# Substitutions in a minibinder against OHCU decarboxylase

The target was a bacterial 2-oxo-4-hydroxy-4-carboxy-5-ureidoimidazoline (OHCU) decarboxylase, an enzyme of uric acid breakdown.

Target sequence: MHLDQFNAEPRESLRPTLLACADVPAWAQAVEDGRPYAEMAALEQTADTAARQFSPADVDRALAAHPRIGDQAQGQSTHAAWSRGEQSGVSQDEATQVALREGNQAYERRFGRVFLICAGGLTAEQILGSLQTRLTNDDDAEAAVVAEELRKIALLRLRKVIDT

The site was mostly helical and drew on two stretches of the target, S91 to R110 and E125 to D138. The binder, a 64-residue miniprotein, faced it with two helices.

Starting design: QSMTIEELFDLIIEVTEKFNELLRKAKGDPEKRERILKMYRAFQKGMFKELMELLREMREEERQ

Structure prediction before any mutation:
């Protein structure tokens, strides 16, 4: 949708779209409350500032909607379609898929949550390298990285809302 | 006899846990902690190289 339309959209209509960007009601509220935005940069700045305030509980809730890297999100929701598009550049060869599956399993065993990364523009090698490095983080360091990745995904998806 | 991807990730987790234990035991000893951290960084770099090599080998096997 165009930015002018976004600024005028009824809150009830806009809220589901914003929650698909990040399933954090306080973030969606902050983005809604900042309207009207004069330009995309102002929208992005508000969304970024609000996303830096994600609590651990916000992150846990938002993670529940994300598929594993290498898996396909299910269903016809906006969130699922965007998740599939975000991974579209990752190689589908057997070696890559085995490595991602094993890496996801190792990460989940260590941290008790799915591996989250903003995959837009990343190769499989970059994703696997990040996974390997992040396996060596302590719990607090890793939680901070997860919150940052969620913020990047939210901003990426918000740009898609405006770009059509 | 190359490692599997699963074995490599299991090794990374096991060794990370051992380095964390060594760092806890070296609390209050900056010189020992620095030595442990140097070894840990070398391990991380080596594991990244092994991961990339394993991926390359698996891709070669797929072509055969």
């Amino acid at each position: 949708m165009h930015l002018d339309q976004f600024n005028a959209e009824p809150r009830e209509s806009l809220r589901p779209t914003l929650l698909a960007c990040a399933d954090v009601p306080a973030w969606a509220q902050a983005v809604e409350d900042g309207r009207p935005y004069a330009e995309m940069a102002a929208l992005e700045q508000t969304a970024d500032t609000a996303a830096r305030q994600f609590s651990p509980a916000d992150v846990d809730r938002a993670l529940a909607a994300h598929p594993r890297i290498g898996d396909q999100a299910q269903g016809q929701s906006t969130h699922a379609a965007w998740s599939r598009g975000e991974q579209s550049g990752v190689s589908q060869d057997e070696a890559t898929q085995v490595a991602l599956r094993e890496g996801n399993q190792a990460y989940e065993r260590r941290f008790g949550r799915v591996f989250l990364i903003c995959a837009g523009g990343l190769t499989a090698e970059q994703i696997l390298g990040s996974l390997q490095t992040r396996l060596t983080n302590d719990d607090d360091a890793e939680a901070a990285v997860v919150a940052e990745e969620l913020r990047k995904i939210a901003l990426l998806r918000l740009r898609k809302v405006i770009d059509t | 006899q190359s490692m599997t991807i699963e074995e490599l990730f299991d090794l990374i987790i096991e060794v990370t846990e051992k380095f964390n234990e060594l760092l806890r035991k070296a609390k209050g000893d900056p010189e020992k902690r620095e030595r442990i951290l140097k070894m840990y960084r070398a391990f991380q770099k080596g594991m990244f190289k092994e991961l990339m090599e394993l991926l390359r080998e698996m891709r070669e096997e797929e072509r055969q």

All structures and binding outcomes described here were computed, and none was measured. Each step made one or two substitutions in the running best, initially the starting design, and was compared with it.

## Step 1: D to L at position 10 and L to K at position 51

With these two substitutions, predicted binding was far weaker. Binder D10 had formed a salt bridge with target R109, and binder L51 had rested against target L128 and Q132. The variant could not be placed reliably and was dropped. Losing a charge pair or pushing a charge into a packed position could each have been responsible.

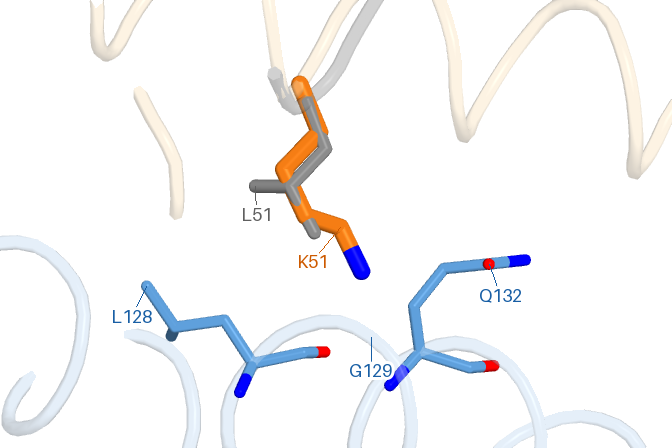
L to K at position 51, overlaid on the earlier pose, with the old side chain gray, the new one orange, and target L128, G129 and Q132 blue. Throughout, dashed lines are the polar contacts of just the one model drawn; only those that persist from model to model count as bonds in the text.

## Step 2: F to V at position 48 and L to K at position 51

This pair was also predicted to bind far worse and was discarded. Binder F48 had lain over target G129, beside the patch covered by binder L51, and no dependable binding mode remained. The lysine shared with step 1 was the natural suspect, although it was never tested alone.

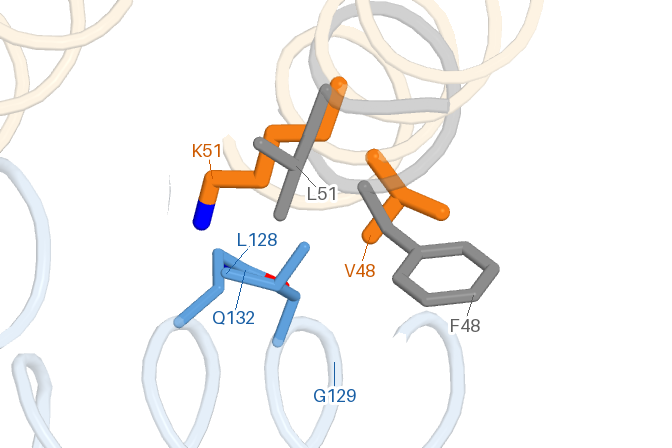
F to V at position 48 and L to K at position 51, overlaid on the earlier pose near target L128, G129 and Q132.

## Step 3: K to R at position 38 and R to Y at position 59

The variant was far inferior by the score and was not kept. Binder K38 had made no lasting target contact, whereas binder R59 had formed salt bridges with target D93 and E125 and a hydrogen bond with target T96. The new arrangement was uncertain, but tyrosine cannot supply a positive charge to two carboxylates, making position 59 the likelier cause.

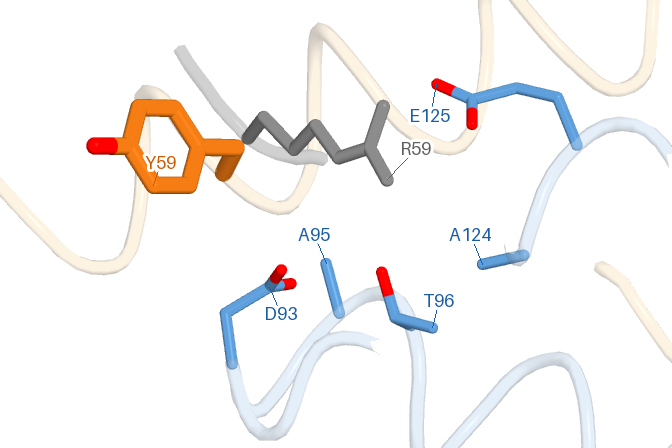
R to Y at position 59, with target D93, T96 and E125.

## Step 4: M to E at position 39

Predicted binding was essentially unchanged, and the running best stayed. Neither methionine nor glutamate touched the target consistently, which probably explained why a new charge mattered so little.

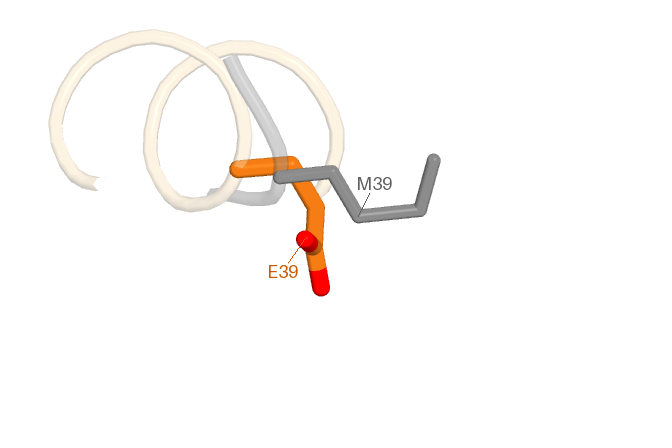
M to E at position 39, with no target residue near enough to draw.

## Step 5: L to K at position 55

Lysine here reduced predicted binding and was rejected. Binder L55 had sat against target A95 and E125. The lysine instead met target A95 and T96, hydrogen bonding to the latter, and the binder shifted. Binder I12 gained contact with target Q132 while binder L51 lost it, and binder R59 lost its links to target T96 and E125. The new hydrogen bond apparently did not repay that disruption.

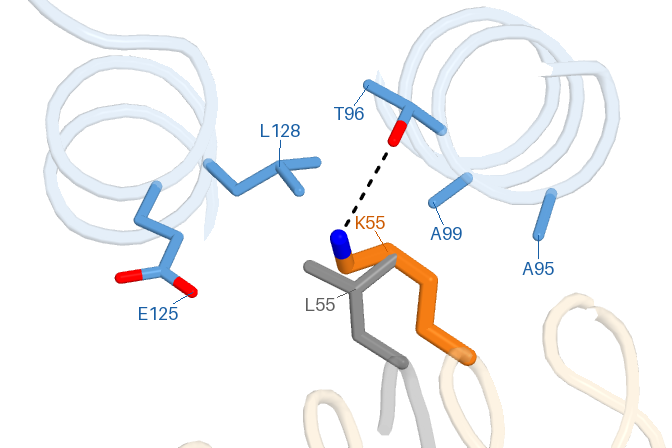
L to K at position 55, with target A95, T96 and E125.

## Step 6: T to L at position 16 and L to F at position 51

Predicted binding was much weaker, so neither substitution was retained. Binder T16 had touched target T136, and binder L51 had fitted against target L128 and Q132. Both replacements were bulkier and may have crowded the interface, but without a trustworthy structure or separate tests, neither could be singled out.

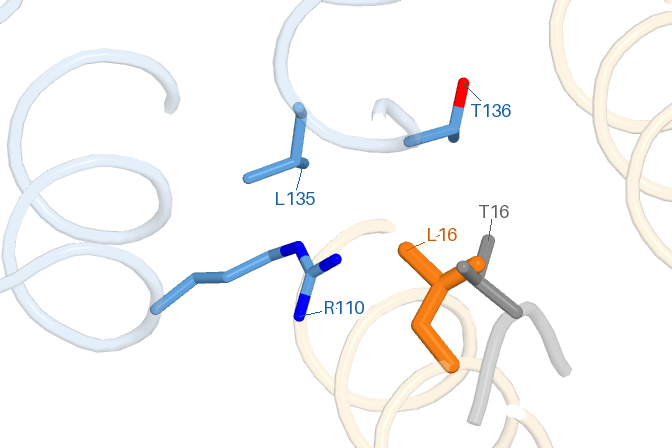
T to L at position 16, with target R110, L135 and T136.

## Step 7: F to I at position 48 and M to R at position 58

This combination was predicted to bind far worse and was set aside. Binder F48 had covered target G129, and binder M58 had nestled against target A95 and V98. Those small nonpolar side chains offer little to a charged arginine, while β-branched isoleucine can fit awkwardly in a helix. Either might have contributed, and the variant's placement was too uncertain to tell.

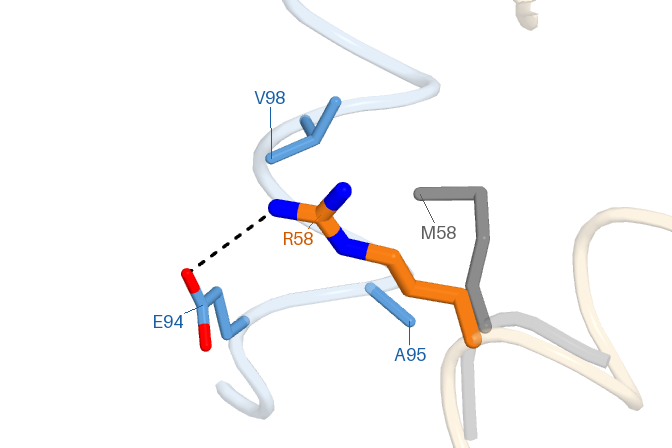
M to R at position 58, with target E94, A95 and V98.

## Step 8: D to Q at position 10 and T to Y at position 16

The pair was inferior by the score and was not carried forward. Binder Q10 only grazed target R109, where aspartate had made a salt bridge. Binder Y16 kept the contact with target T136 and added packing and hydrogen bonds at target R110 and N137, the latter bond to the backbone.

Elsewhere, binder I12 reached target Q132 and binder Y40 gained a hydrogen bond to target T136, while binder F9 and Q44 lost packing against target L131 and T136, respectively. The lost salt bridge and packing may have outweighed these gains.

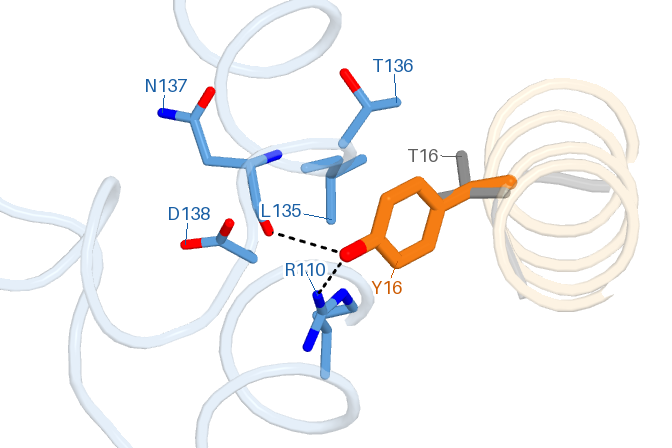
T to Y at position 16, with target R110, T136 and N137.

## Step 9: E to Y at position 6

Tyrosine left predicted binding about the same and was not adopted. Binder E6 had lain against target E102, bringing two negative charges together. Tyrosine kept the contact without the repulsion, and binder I12 reached target L135. Removing the like charge in this way seemed insufficient to help.

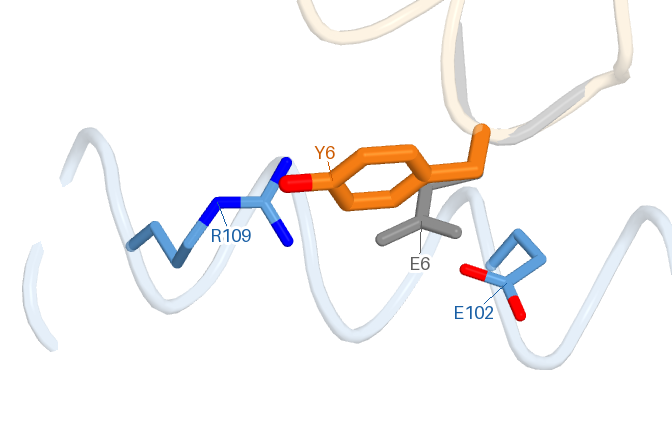
E to Y at position 6, with target E102 and R109.

## Step 10: I to N at position 5

This single substitution greatly reduced predicted binding, and isoleucine stayed. Binder I5 had pressed against target A99 and E102, while the asparagine variant found no convincing placement. A polar amide probably could not replace that hydrocarbon packing, since burying it costs hydrogen bonds to water.

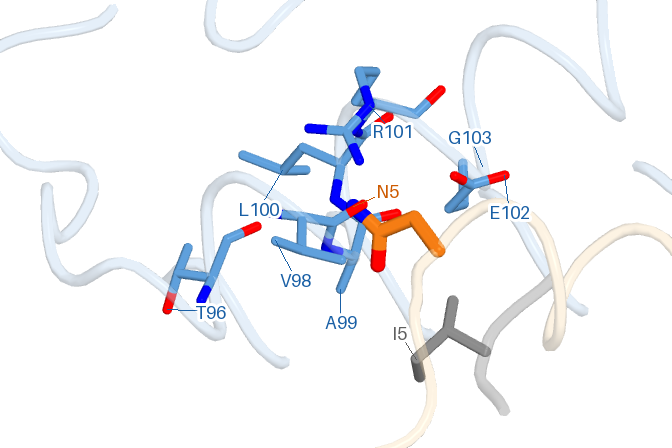
I to N at position 5, overlaid on the earlier pose near target A99 and E102.

## Step 11: I to T at position 13

The threonine variant was predicted to bind far worse and was dropped. Binder I13 had sat among target A106, R110 and L135, and the new complex could not be modelled with confidence. Threonine is both smaller and more polar, and this step alone could not separate those effects.

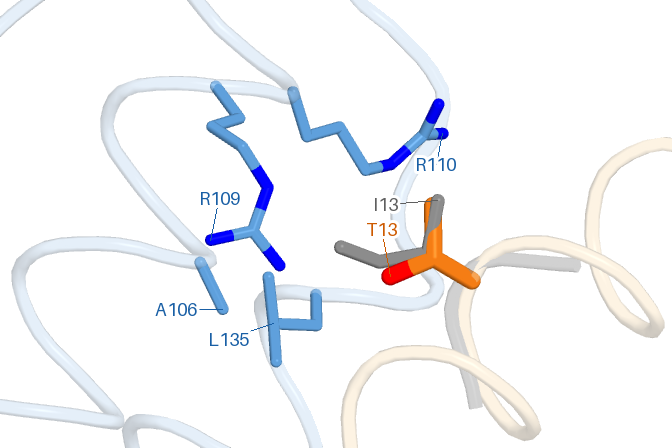
I to T at position 13, overlaid on the earlier pose near target A106, R110 and L135.

## Step 12: F to G at position 48

Predicted binding was improved, and this variant became the running best. The phenyl ring had rested on target G129, whereas glycine only brushed target Q132. However, binder I12 now met target L135, and binder M47 met target Q132. Glycine usually destabilizes helices, but removing a bulky ring may have let other side chains settle against the target. Valine and isoleucine had been tried here only in pairs, so they offered no clean comparison.

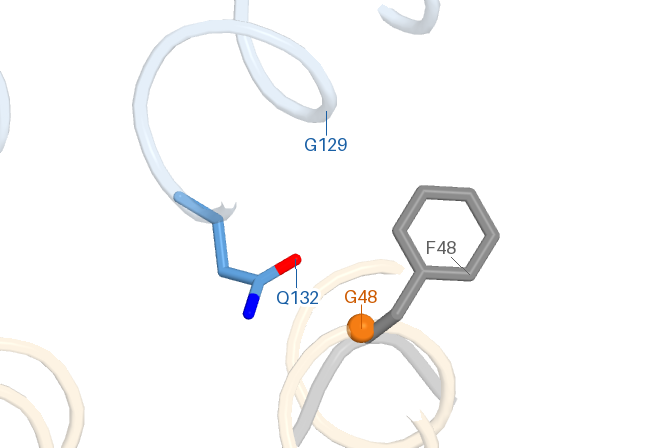
F to G at position 48, with target G129 and Q132.

## Step 13: I to V at position 13

Valine was about level by the score, so the running best kept isoleucine. Close contact with target A106, R110 and L135 dwindled to a light touch on A106 and L135. Because valine and threonine are similar in size, the contrast with step 11 suggested that polarity, more than lost bulk, had been the problem.

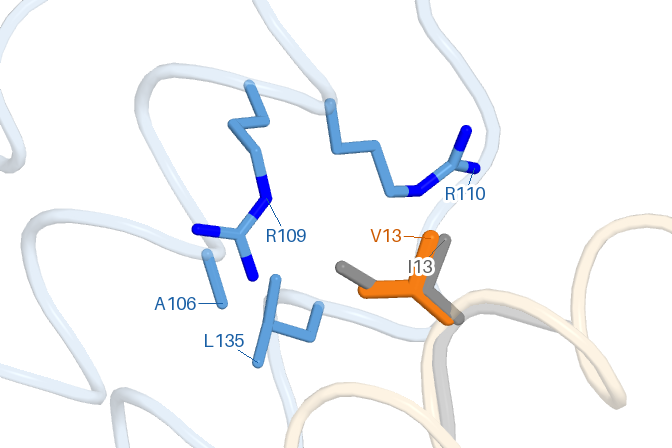
I to V at position 13, with target A106, R110 and L135.

## Step 14: E to K at position 6 and E to A at position 34

Predicted binding was stronger, and both substitutions joined G48 in the running best. Binder K6 still lay against target E102, now with an opposite charge, though no salt bridge appeared. Binder position 34 had no persistent target contact before or after. Given the neutral result for tyrosine in step 9, a positive charge may have helped more than simply removing a negative one. Alanine also favors helices, however, so the credit could not be assigned.

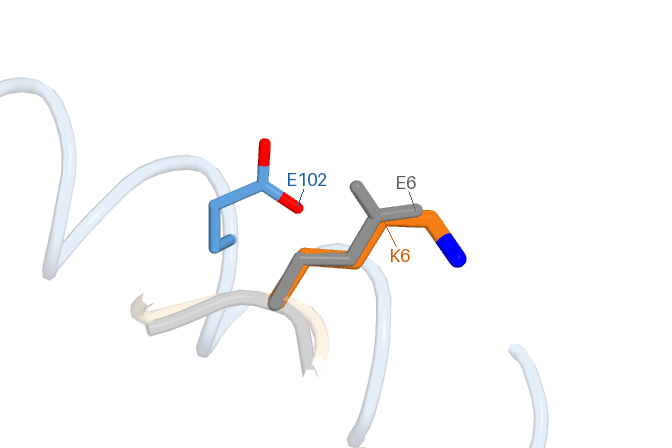
E to K at position 6, with target E102.

## Step 15: Q to R at position 44

The arginine variant was predicted to bind worse and was rejected. Both residues touched target T136 and used their backbone to hydrogen bond with target Q132, but only glutamine also hydrogen bonded to T136. The longer arginine probably could not place its polar end where the amide had been.

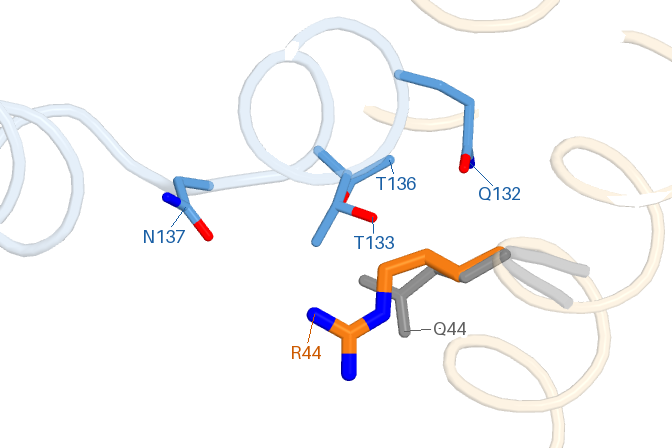
Q to R at position 44, with target Q132, T133 and T136.

## Step 16: N to D at position 20

Predicted binding hardly changed, and asparagine stayed. Binder N20 had only skimmed target R110, and aspartate turned this into a salt bridge. Meanwhile, binder F9 lost contact with target L131. The effects may have cancelled, or the bridge may have been worth little in competition with water.

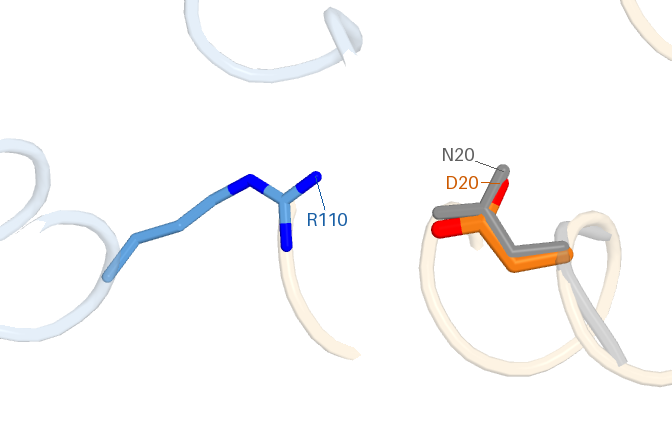
N to D at position 20, with target R110.

## Step 17: Y to K at position 40

Lysine was superior by the score and entered the running best. Like tyrosine, it leaned on target T136 and hydrogen bonded to that residue's backbone. The contacts therefore did not explain the gain.

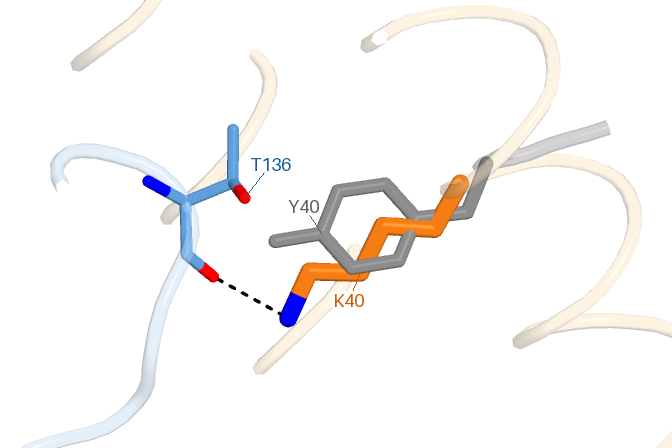
Y to K at position 40, with target T136.

## Step 18: E to D at position 62

With aspartate, predicted binding was about unchanged, and glutamate was retained. The shorter side chain gave up packing against target E94 and A95 but kept the hydrogen bond to the A95 backbone. Both acids sat near the negative target residues D93 and E94. The lost packing seemed to matter little.

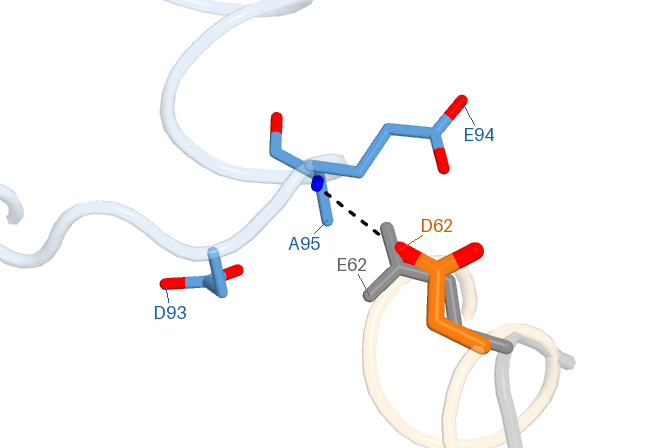
E to D at position 62, with target D93, E94 and A95.

## The resulting design

The best design overall came from step 17 and was predicted to bind far better than the start. It carried E to K at position 6, E to A at position 34, Y to K at position 40 and F to G at position 48. Its interface was modelled with confidence.

Final design: QSMTIKELFDLIIEVTEKFNELLRKAKGDPEKRARILKMKRAFQKGMGKELMELLREMREEERQ

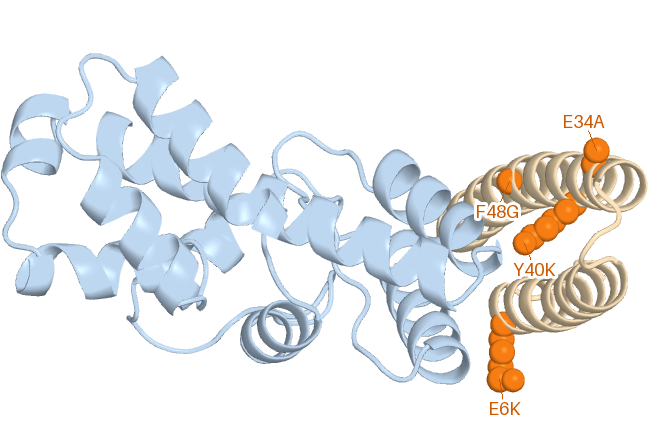
The final complex, with the target pale blue, the binder pale orange, and side chains that differ from the start as orange spheres.

## What this target wants from a binder

On the binder's first helix, the predictions favored a nonpolar face: I5 against target A99 and E102, and isoleucine or valine at position 13 near target A106. Binder F9, never varied, spanned both stretches of the site. The best design also placed binder D10 opposite target R109 and binder K6 beside target E102, although neither charge was shown on its own to help.

On the second helix, the predictions favored glycine at position 48, with lysine at 40 and glutamine at 44 hydrogen bonding to target T136. Further along, nonpolar binder L51, L55 and M58 covered the surface around target L128, A95 and V98, while binder R59 paired with target D93 and E125. The evidence for positions 51, 58 and 59 came only from paired substitutions.

The predictions argued against small polar residues at binder positions 5 and 13, positive charges in the second helix's nonpolar patch, and arginine at position 44. Extra hydrogen bonds or salt bridges did not improve predicted binding when existing contacts were lost along the way.